# Designing a nanobody against a phage tail assembly protein

Target, a phage tail assembly protein: MIVTLTKEITVGGEKVKELTIRAPEYDEIAKFGMPFSYSDHGSAKIDMSCTLAYLPVLADIPPSSAKQLLPKDLVTISMQIVGFFTASEVSVS

Starting nanobody, numbered sequentially along its chain: QVQLQESGGGLVQAGGSLRLSCAASGGTFSDYAMGWFRQAPGKEREFVAASTSDGRGTYYADSVRGRFTISRDNAKNTVYLEMNSLKPEDTAVYYCAAAILRRDYSGKEYVDMFWGQGTQVTVSS

Structure prediction before any mutation:
Amino acid sequence: MIVTLTKEITVGGEKVKELTIRAPEYDEIAKFGMPFSYSDHGSAKIDMSCTLAYLPVLADIPPSSAKQLLPKDLVTISMQIVGFFTASEVSVS
Amino acid sequence: QVQLQESGGGLVQAGGSLRLSCAASGGTFSDYAMGWFRQAPGKEREFVAASTSDGRGTYYADSVRGRFTISRDNAKNTVYLEMNSLKPEDTAVYYCAAAILRRDYSGKEYVDMFWGQGTQVTVSS
């Protein structure tokens, strides 16, 4: 999935305005966990620290580059990350 | 709490076009990222498209890129999904989504995300 940012960021000394974000693999889900929980009002709450944990791996960028993203871009990226997990039911064991 | 109402769903032949609308109320629309998800029968809900709060960033699932266009009109508190070159595989309930960055009482940041009730899109072959 290709993401166009509202503001460029620096990755490896270069300015980047597009990210390629992939779906997480099984081992990554085991490591980072579910990115969201449901509120009492039925909304999904995505911990920003969880988005920032997933994003460097899914976008293949350093964590320091991920922290350069504007809040508005992080919000839409969080929506996408939730989209990899939005089933009516999450697998539990 | 923001409330979302989708409209514009219906039956369309393959290759056809459809425009979905989502009206938002109960909040400051220009603070929200807006998007679309869909859920086909027997399948999981999937991300379709999103727009940043100012409309300058747009995001698409690979399956709809080049066929669907998200746009927003902040003066009308409305987000749109223009769907072109529709395929039977696009048959689903389409859900409007809104997301906003919030802080809890301890200063921890989180994204608060809401869905609407959905509108049915059926693409006949």

All structures and effects described here were computed by a predictive model rather than measured, and real binding may differ.

## Trial 1. Positions 56 and 112

With glycine in place of Arg56 and glutamate in place of Asp112, predicted affinity rose, and this variant became the current lead. In CDR3, Asp112 had hydrogen-bonded to the target's Ser43. Glutamate, one methylene longer, kept that bond and also lay against Ser43 and Lys45 on the same strand. In CDR2, arginine had only grazed the target's Thr6, and glycine stayed marginal. The extra reach at 112 may have helped, but the two mutations were not tested apart.

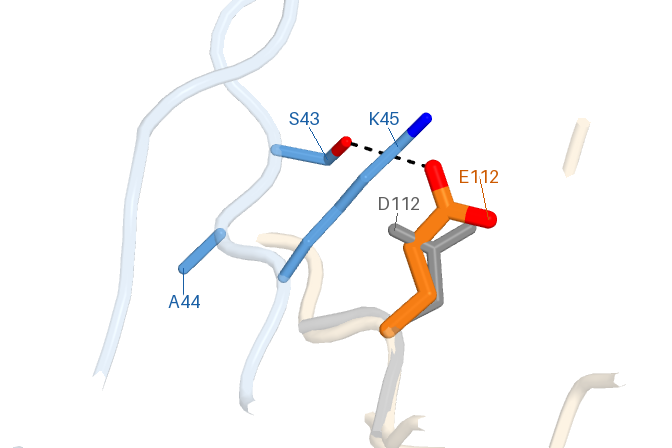
Glutamate in place of Asp112 beside the target's Ser43, Ala44 and Lys45, with the old side chain gray, the new one orange and target residues blue. Dashes in these pictures mark polar contacts in a single prediction; the text counts only contacts that most of the models share.

## Trial 2. Position 33

Threonine in place of Ala33, in CDR1, was predicted to weaken binding and was not kept. It turned alanine's faint contact with the target's helical Val75 and Met79 into firm packing. In CDR2, however, Thr52 lost its packing on the target's Thr6 and Asp73, and Thr58 lost a backbone hydrogen bond to the target's Thr4. The branched side chain may have shifted the nanobody, improving one contact at its neighbors' expense.

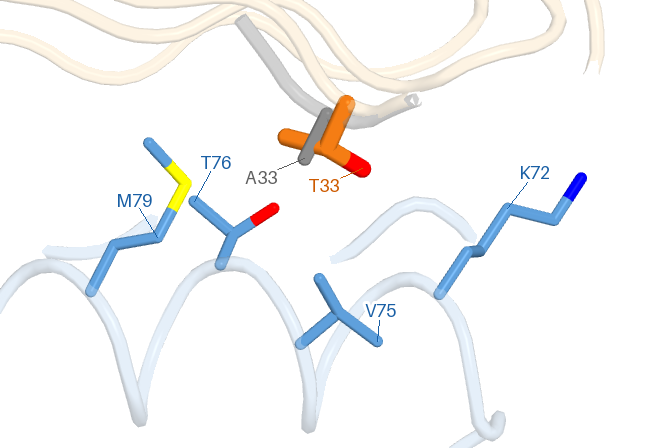
Threonine in place of Ala33, with the target's Lys72, Val75, Thr76 and Met79.

## Trial 3. Positions 53 and 114

For glycine in place of Ser53 together with isoleucine in place of Phe114, the predicted effect was negative, and both were dropped. Isoleucine rested on the target's Ser43 as phenylalanine had, while glycine gave up serine's light contact with the target's Lys72. The binder's Thr52, Thr58 and Tyr59 also lost contacts. A more flexible CDR2 could account for this, although neither mutation was isolated.

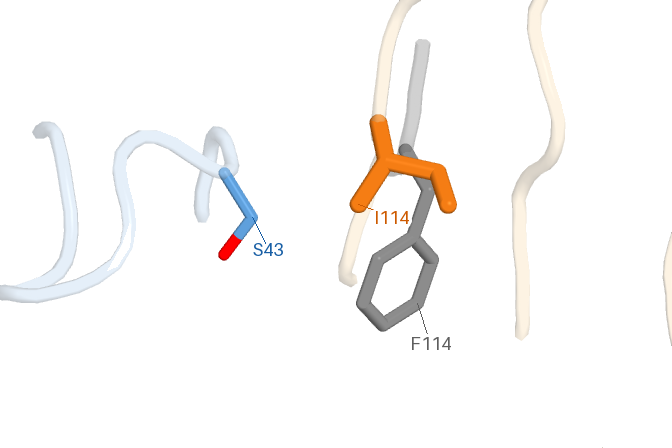
Isoleucine in place of Phe114, next to the target's Ser43.

## Trial 4. Position 59

Valine in place of Tyr59 made the nanobody more likely to bind, by the model, and entered the current lead. This CDR2 tyrosine had hydrogen-bonded to the target's Asp73 and packed against Val3, Thr76 and Ile77. Valine gave up the polar bonds and sat against Met1 and Val3 on the target's first strand.

Meanwhile, the binder's Ala33, Phe47 and Ala50 gained packing on the target's Val75, Met79 and Thr76, respectively. Removing the ring probably let the nanobody settle closer to this helical surface, a benefit that seems to have outweighed the lost hydrogen bonds.

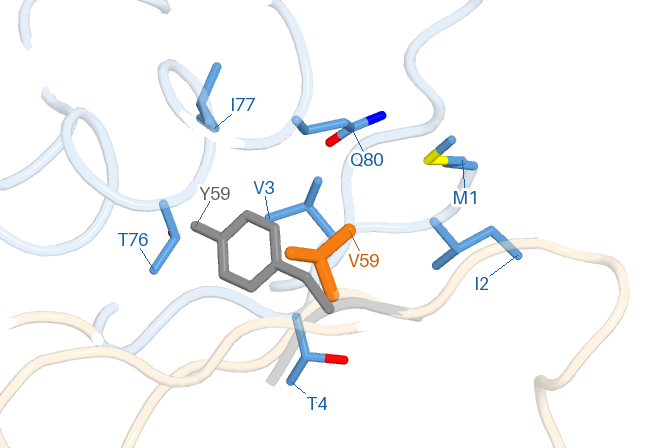
Valine in place of Tyr59, with the target's Met1 to Thr4, Thr76, Ile77 and Gln80.

## Trial 5. Position 110

Phenylalanine in place of Tyr110 left predicted affinity about the same, so tyrosine stayed. Both CDR3 side chains lay against the target's Lys45. An aromatic ring can cover the hydrocarbon stem of a lysine, and the hydroxyl apparently added little.

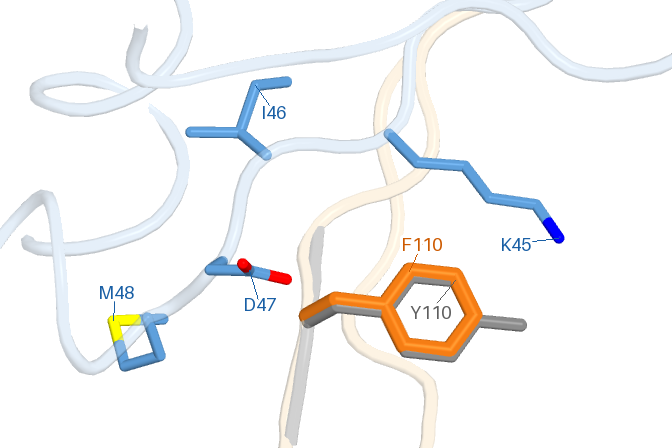
Phenylalanine in place of Tyr110, beside the target's Lys45, Ile46, Asp47 and Met48.

## Trial 6. Positions 111 and 112

Predicted affinity fell sharply with phenylalanine in place of Val111 and tryptophan in place of Glu112, and the pair was discarded. Val111 had joined CDR3 to the backbone of the target's Ile46 while packing against Ile46, Val75 and Ser78. Glu112 had hydrogen-bonded to the target's Ser43. The variant could not be placed reliably on the target, so its contacts were unknown. Crowding of the paired strands was a plausible cause, but either ring could have been responsible.

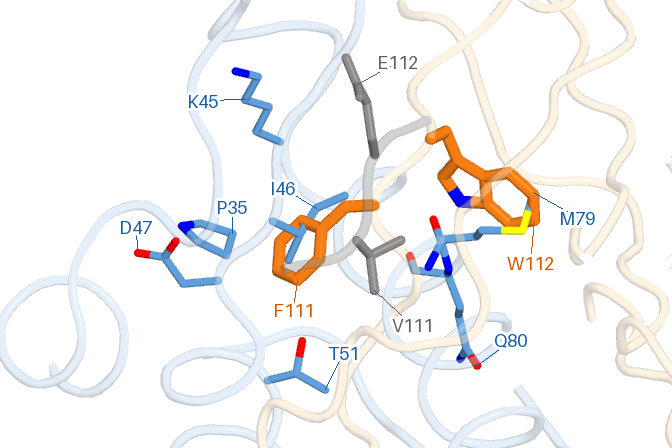
Phenylalanine in place of Val111 and tryptophan in place of Glu112, laid onto the earlier design's pose near the target's Lys45, Ile46, Asp47 and Met79.

## Trial 7. Position 52

The model predicted weaker binding with glutamine in place of Thr52, and the current lead stood. Threonine had nestled among the target's Thr6, Lys72, Asp73 and Thr76. Glutamine formed hydrogen bonds to Thr6 and Asp73, but the binder's Ala33 lost its packing on the target's Val75. The longer side chain may have propped the surfaces apart, and new hydrogen bonds offer little when they merely replace bonds to water.

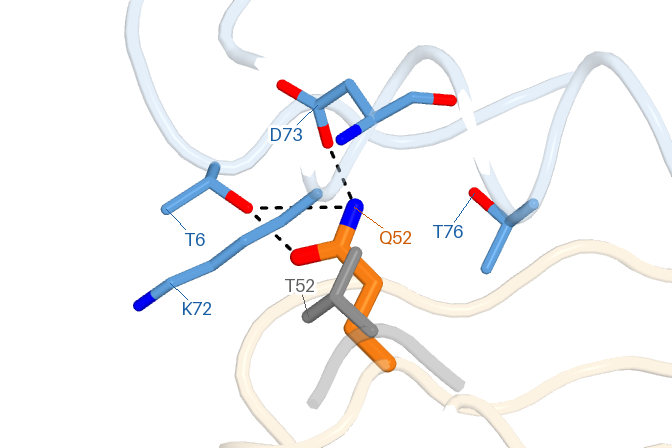
Glutamine in place of Thr52, among the target's Thr6, Lys72, Asp73 and Thr76.

## Trial 8. Position 112

With tyrosine in place of Glu112, the nanobody was far less likely to bind, by the model, and glutamate was retained. No dependable arrangement of the complex emerged to compare with glutamate's contacts at the target's Ser43 and Lys45. Here a single ring at 112 was enough to do the damage, so the loss in trial 6 need not have come from position 111. Aspartate and glutamate had both been accommodated, suggesting that this site suited a slim, acidic side chain near the lysine.

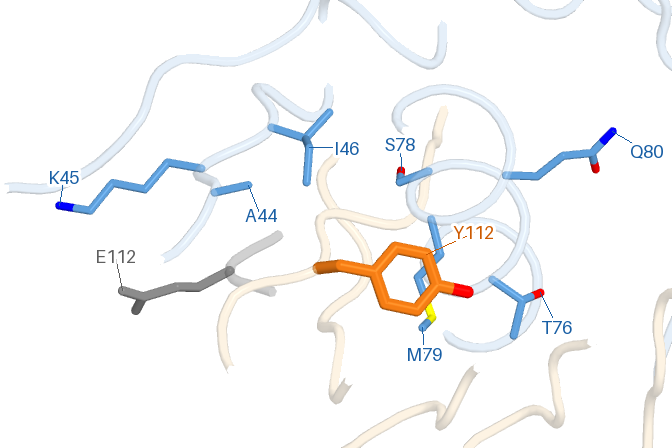
Tyrosine in place of Glu112, laid onto the earlier design's pose near the target's Ala44, Lys45, Ile46 and Met79.

## Trial 9. Positions 101 and 109

Tryptophan in place of Leu101 and tyrosine in place of Glu109 were together predicted to strengthen binding, and both joined the current lead. Leu101, in CDR3, had only skimmed the target's Met48, Pro71 and Val75. Tryptophan packed against these and Leu74, and hydrogen-bonded to the backbone of Pro71. An indole suits such a patch because it offers a broad nonpolar face with a donor at its edge.

Tyr109, by contrast, lost glutamate's backbone hydrogen bond to the target's Met48 and made only slight contact there. Nearby, the binder's Val111 traded packing on Ser78 for Met48, and Glu112 no longer packed on Lys45. The contacts pointed to tryptophan as the likelier source of the gain, though no variant separated the pair.

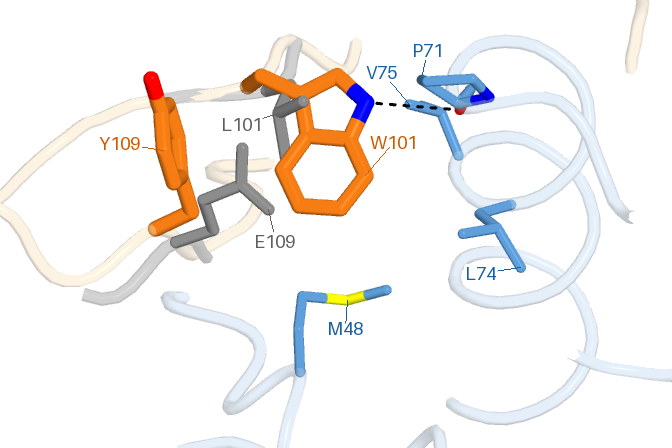
Tryptophan in place of Leu101 and tyrosine in place of Glu109, with the target's Met48, Pro71, Leu74 and Val75.

## Trial 10. Position 52

Serine in place of Thr52 had no clear predicted effect and was not adopted. Without the methyl group, contact with the target's Thr6, Lys72, Asp73 and Thr76 became light, and the binder's Ala50 lost its packing on Thr76. The site seemed to tolerate a smaller side chain more readily than the longer glutamine.

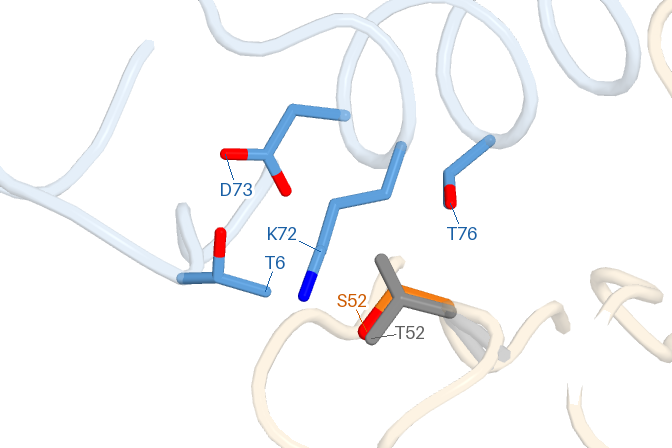
Serine in place of Thr52, facing the target's Thr6, Lys72, Asp73 and Thr76.

## Trial 11. Positions 31 and 99

Predicted affinity held steady with leucine in place of Asp31 and glycine in place of Ala99, and the current lead was unchanged. Neither residue at 31, in CDR1, engaged the target consistently. In CDR3, glycine loosened alanine's contact with the target's Met79, and the binder's Ala50 also lost its packing there. These small contacts appeared dispensable.

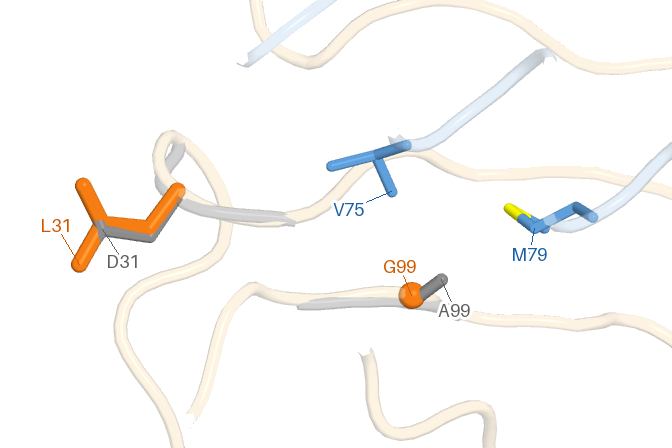
Glycine in place of Ala99 and leucine in place of Asp31, shown with the target's Val75 and Met79.

## Trial 12. Position 52

Tyrosine in place of Thr52 lowered predicted affinity and was set aside. Of threonine's partners on the target, the ring packed only against Lys72, and the binder's Ala50 lost its packing on Thr76. A new backbone hydrogen bond between framework Arg45 and the target's Ala87 did not compensate. As with glutamine, the side chain was probably too large for the recess.

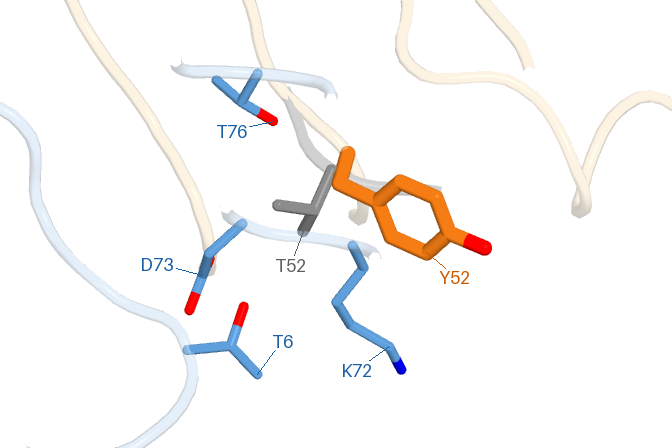
Tyrosine in place of Thr52, with the target's Thr6, Lys72, Asp73 and Thr76.

## Trial 13. Position 113

The predicted effect of phenylalanine in place of Met113 was strongly negative, so methionine remained. This CDR3 residue had paired with the backbone of the target's Ala44 and packed against Ala44, Met79 and Val82. Phenylalanine kept all of that and added Ile46, while the binder's Ala50 lost its packing on Met79. The contacts alone did not explain so large a drop. Perhaps a rigid ring strained a space between strand and helix to which flexible methionine could adapt.

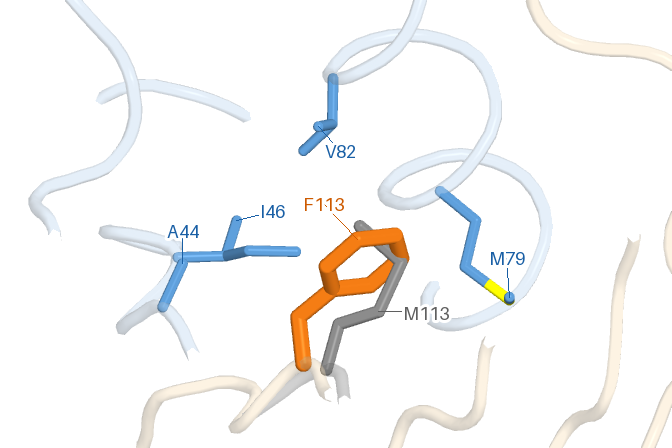
Phenylalanine in place of Met113, among the target's Ala44, Ile46, Met79 and Val82.

## Trial 14. Position 35

Aspartate in place of Gly35, in CDR1, was predicted to weaken binding greatly and was rejected. Glycine had made only glancing contact with the target's Met79. Aspartate pressed against it, and the binder's Ala50 lost its own contact with that methionine. The likely cost was burying a carboxylate against a nonpolar side chain, which strips away water without supplying a polar partner.

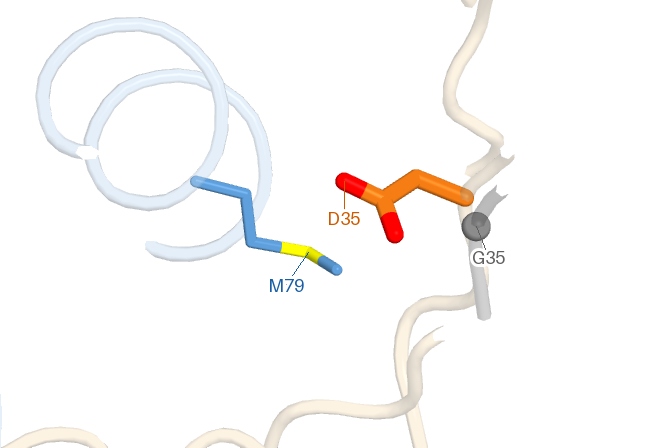
Aspartate in place of Gly35, next to the target's Met79.

## Trial 15. Positions 56 and 111

Tyrosine in place of Gly56, combined with leucine in place of Val111, made binding less likely by the model, and neither was carried forward. Tyrosine packed on the target's Thr6, which glycine had only brushed. Leucine kept valine's backbone bond to the target's Ile46 and its packing on Ile46, Met48 and Val75. The contacts gave no evident reason for the decline. Valine favors strand geometry more than leucine does, and glycine eases tight turns, so either mutation might have strained its loop.

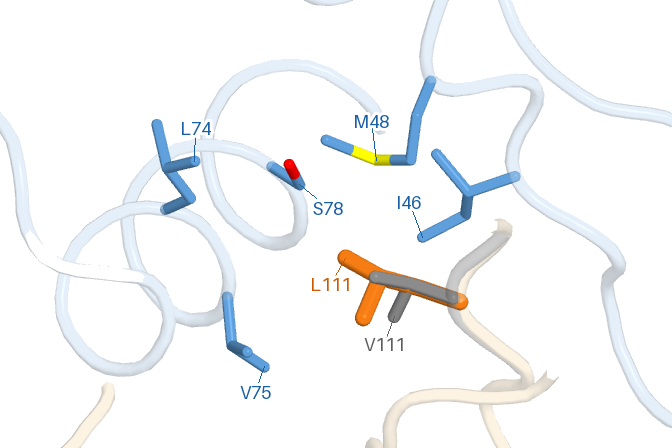
Leucine in place of Val111, with the target's Ile46, Met48, Leu74, Val75 and Ser78.

## Trial 16. Positions 52 and 99

With isoleucine in place of Thr52 and leucine in place of Ala99, predicted affinity fell steeply, and the current lead was kept. The model found no trustworthy way to seat this variant on the target. Threonine had occupied the polar recess beside the target's Asp73, and alanine had lain directly against the target's Met79. Added bulk could have obstructed either site, and the blame could not be divided.

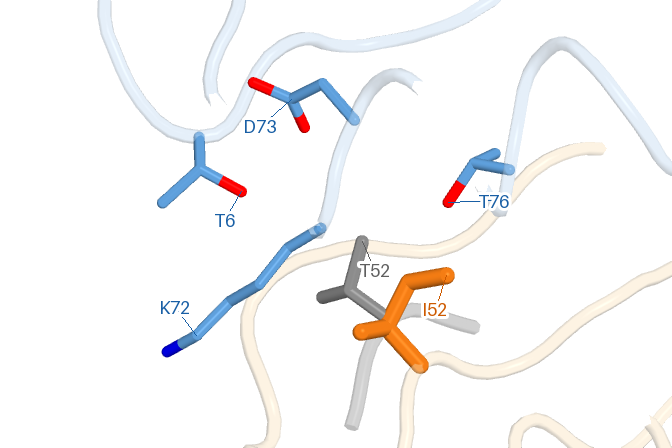
Isoleucine in place of Thr52, with the target's Thr6, Lys72, Asp73 and Thr76.

## Trial 17. Positions 99 and 110

Glycine in place of Ala99 with phenylalanine in place of Tyr110 made little difference to predicted binding, and neither was retained. As before, glycine loosened the packing around the target's Met79, while phenylalanine preserved the ring contact with the target's Lys45. The result agreed with trials 5 and 11.

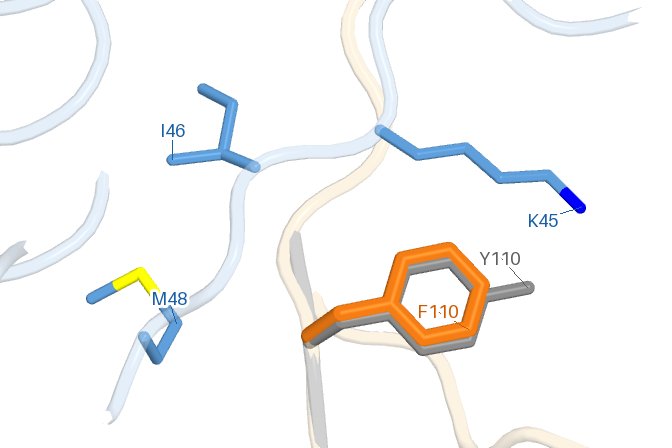
Phenylalanine in place of Tyr110, alongside the target's Lys45, Ile46 and Met48.

## The final design

The best design came from trial 9 and was predicted to bind far more strongly than the starting nanobody, with a confidently modelled interface. It carried Gly56, Val59, Trp101, Tyr109 and Glu112.

Final sequence: QVQLQESGGGLVQAGGSLRLSCAASGGTFSDYAMGWFRQAPGKEREFVAASTSDGGGTVYADSVRGRFTISRDNAKNTVYLEMNSLKPEDTAVYYCAAAIWRRDYSGKYYVEMFWGQGTQVTVSS

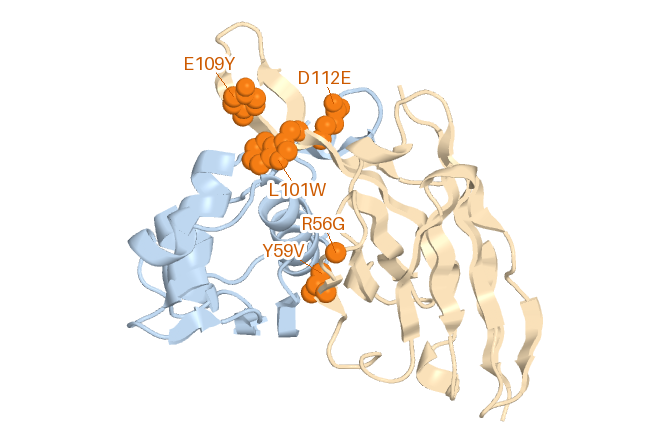
The whole final complex, with the target pale blue, the binder pale orange and the side chains that differ from the start as orange spheres.

## What this target wants from a binder

The predictions favored a CDR3 that ran along the target's Ser43 to Ile46 strand, held by backbone hydrogen bonds from Val111 and Met113. They favored a compact nonpolar side chain at binder position 111, flexible methionine at 113 and a slim acid at 112, while either tyrosine or phenylalanine served at 110. The best design also had tryptophan at 101, covering the target's Met48, Pro71, Leu74 and Val75.

Facing the target's helical surface from Lys72 to Met79, the model preferred small binder residues: alanine at 33, glycine at 35, threonine or serine at 52, and alanine or glycine at 99. Valine was favored over tyrosine at 59. Framework Phe47 packing on the target's Met79, and salt bridges from the binder's Asp54 and Lys108 to the target's Lys72 and Asp47, were also part of the modelled interface but were never varied.

The predictions argued against aromatic rings at binder positions 112 and 113, large side chains at 52, and a charge buried against the target's Met79. Added contacts often accompanied weaker predicted binding, so a larger side chain looked worthwhile only where there was unfilled surface for it to cover.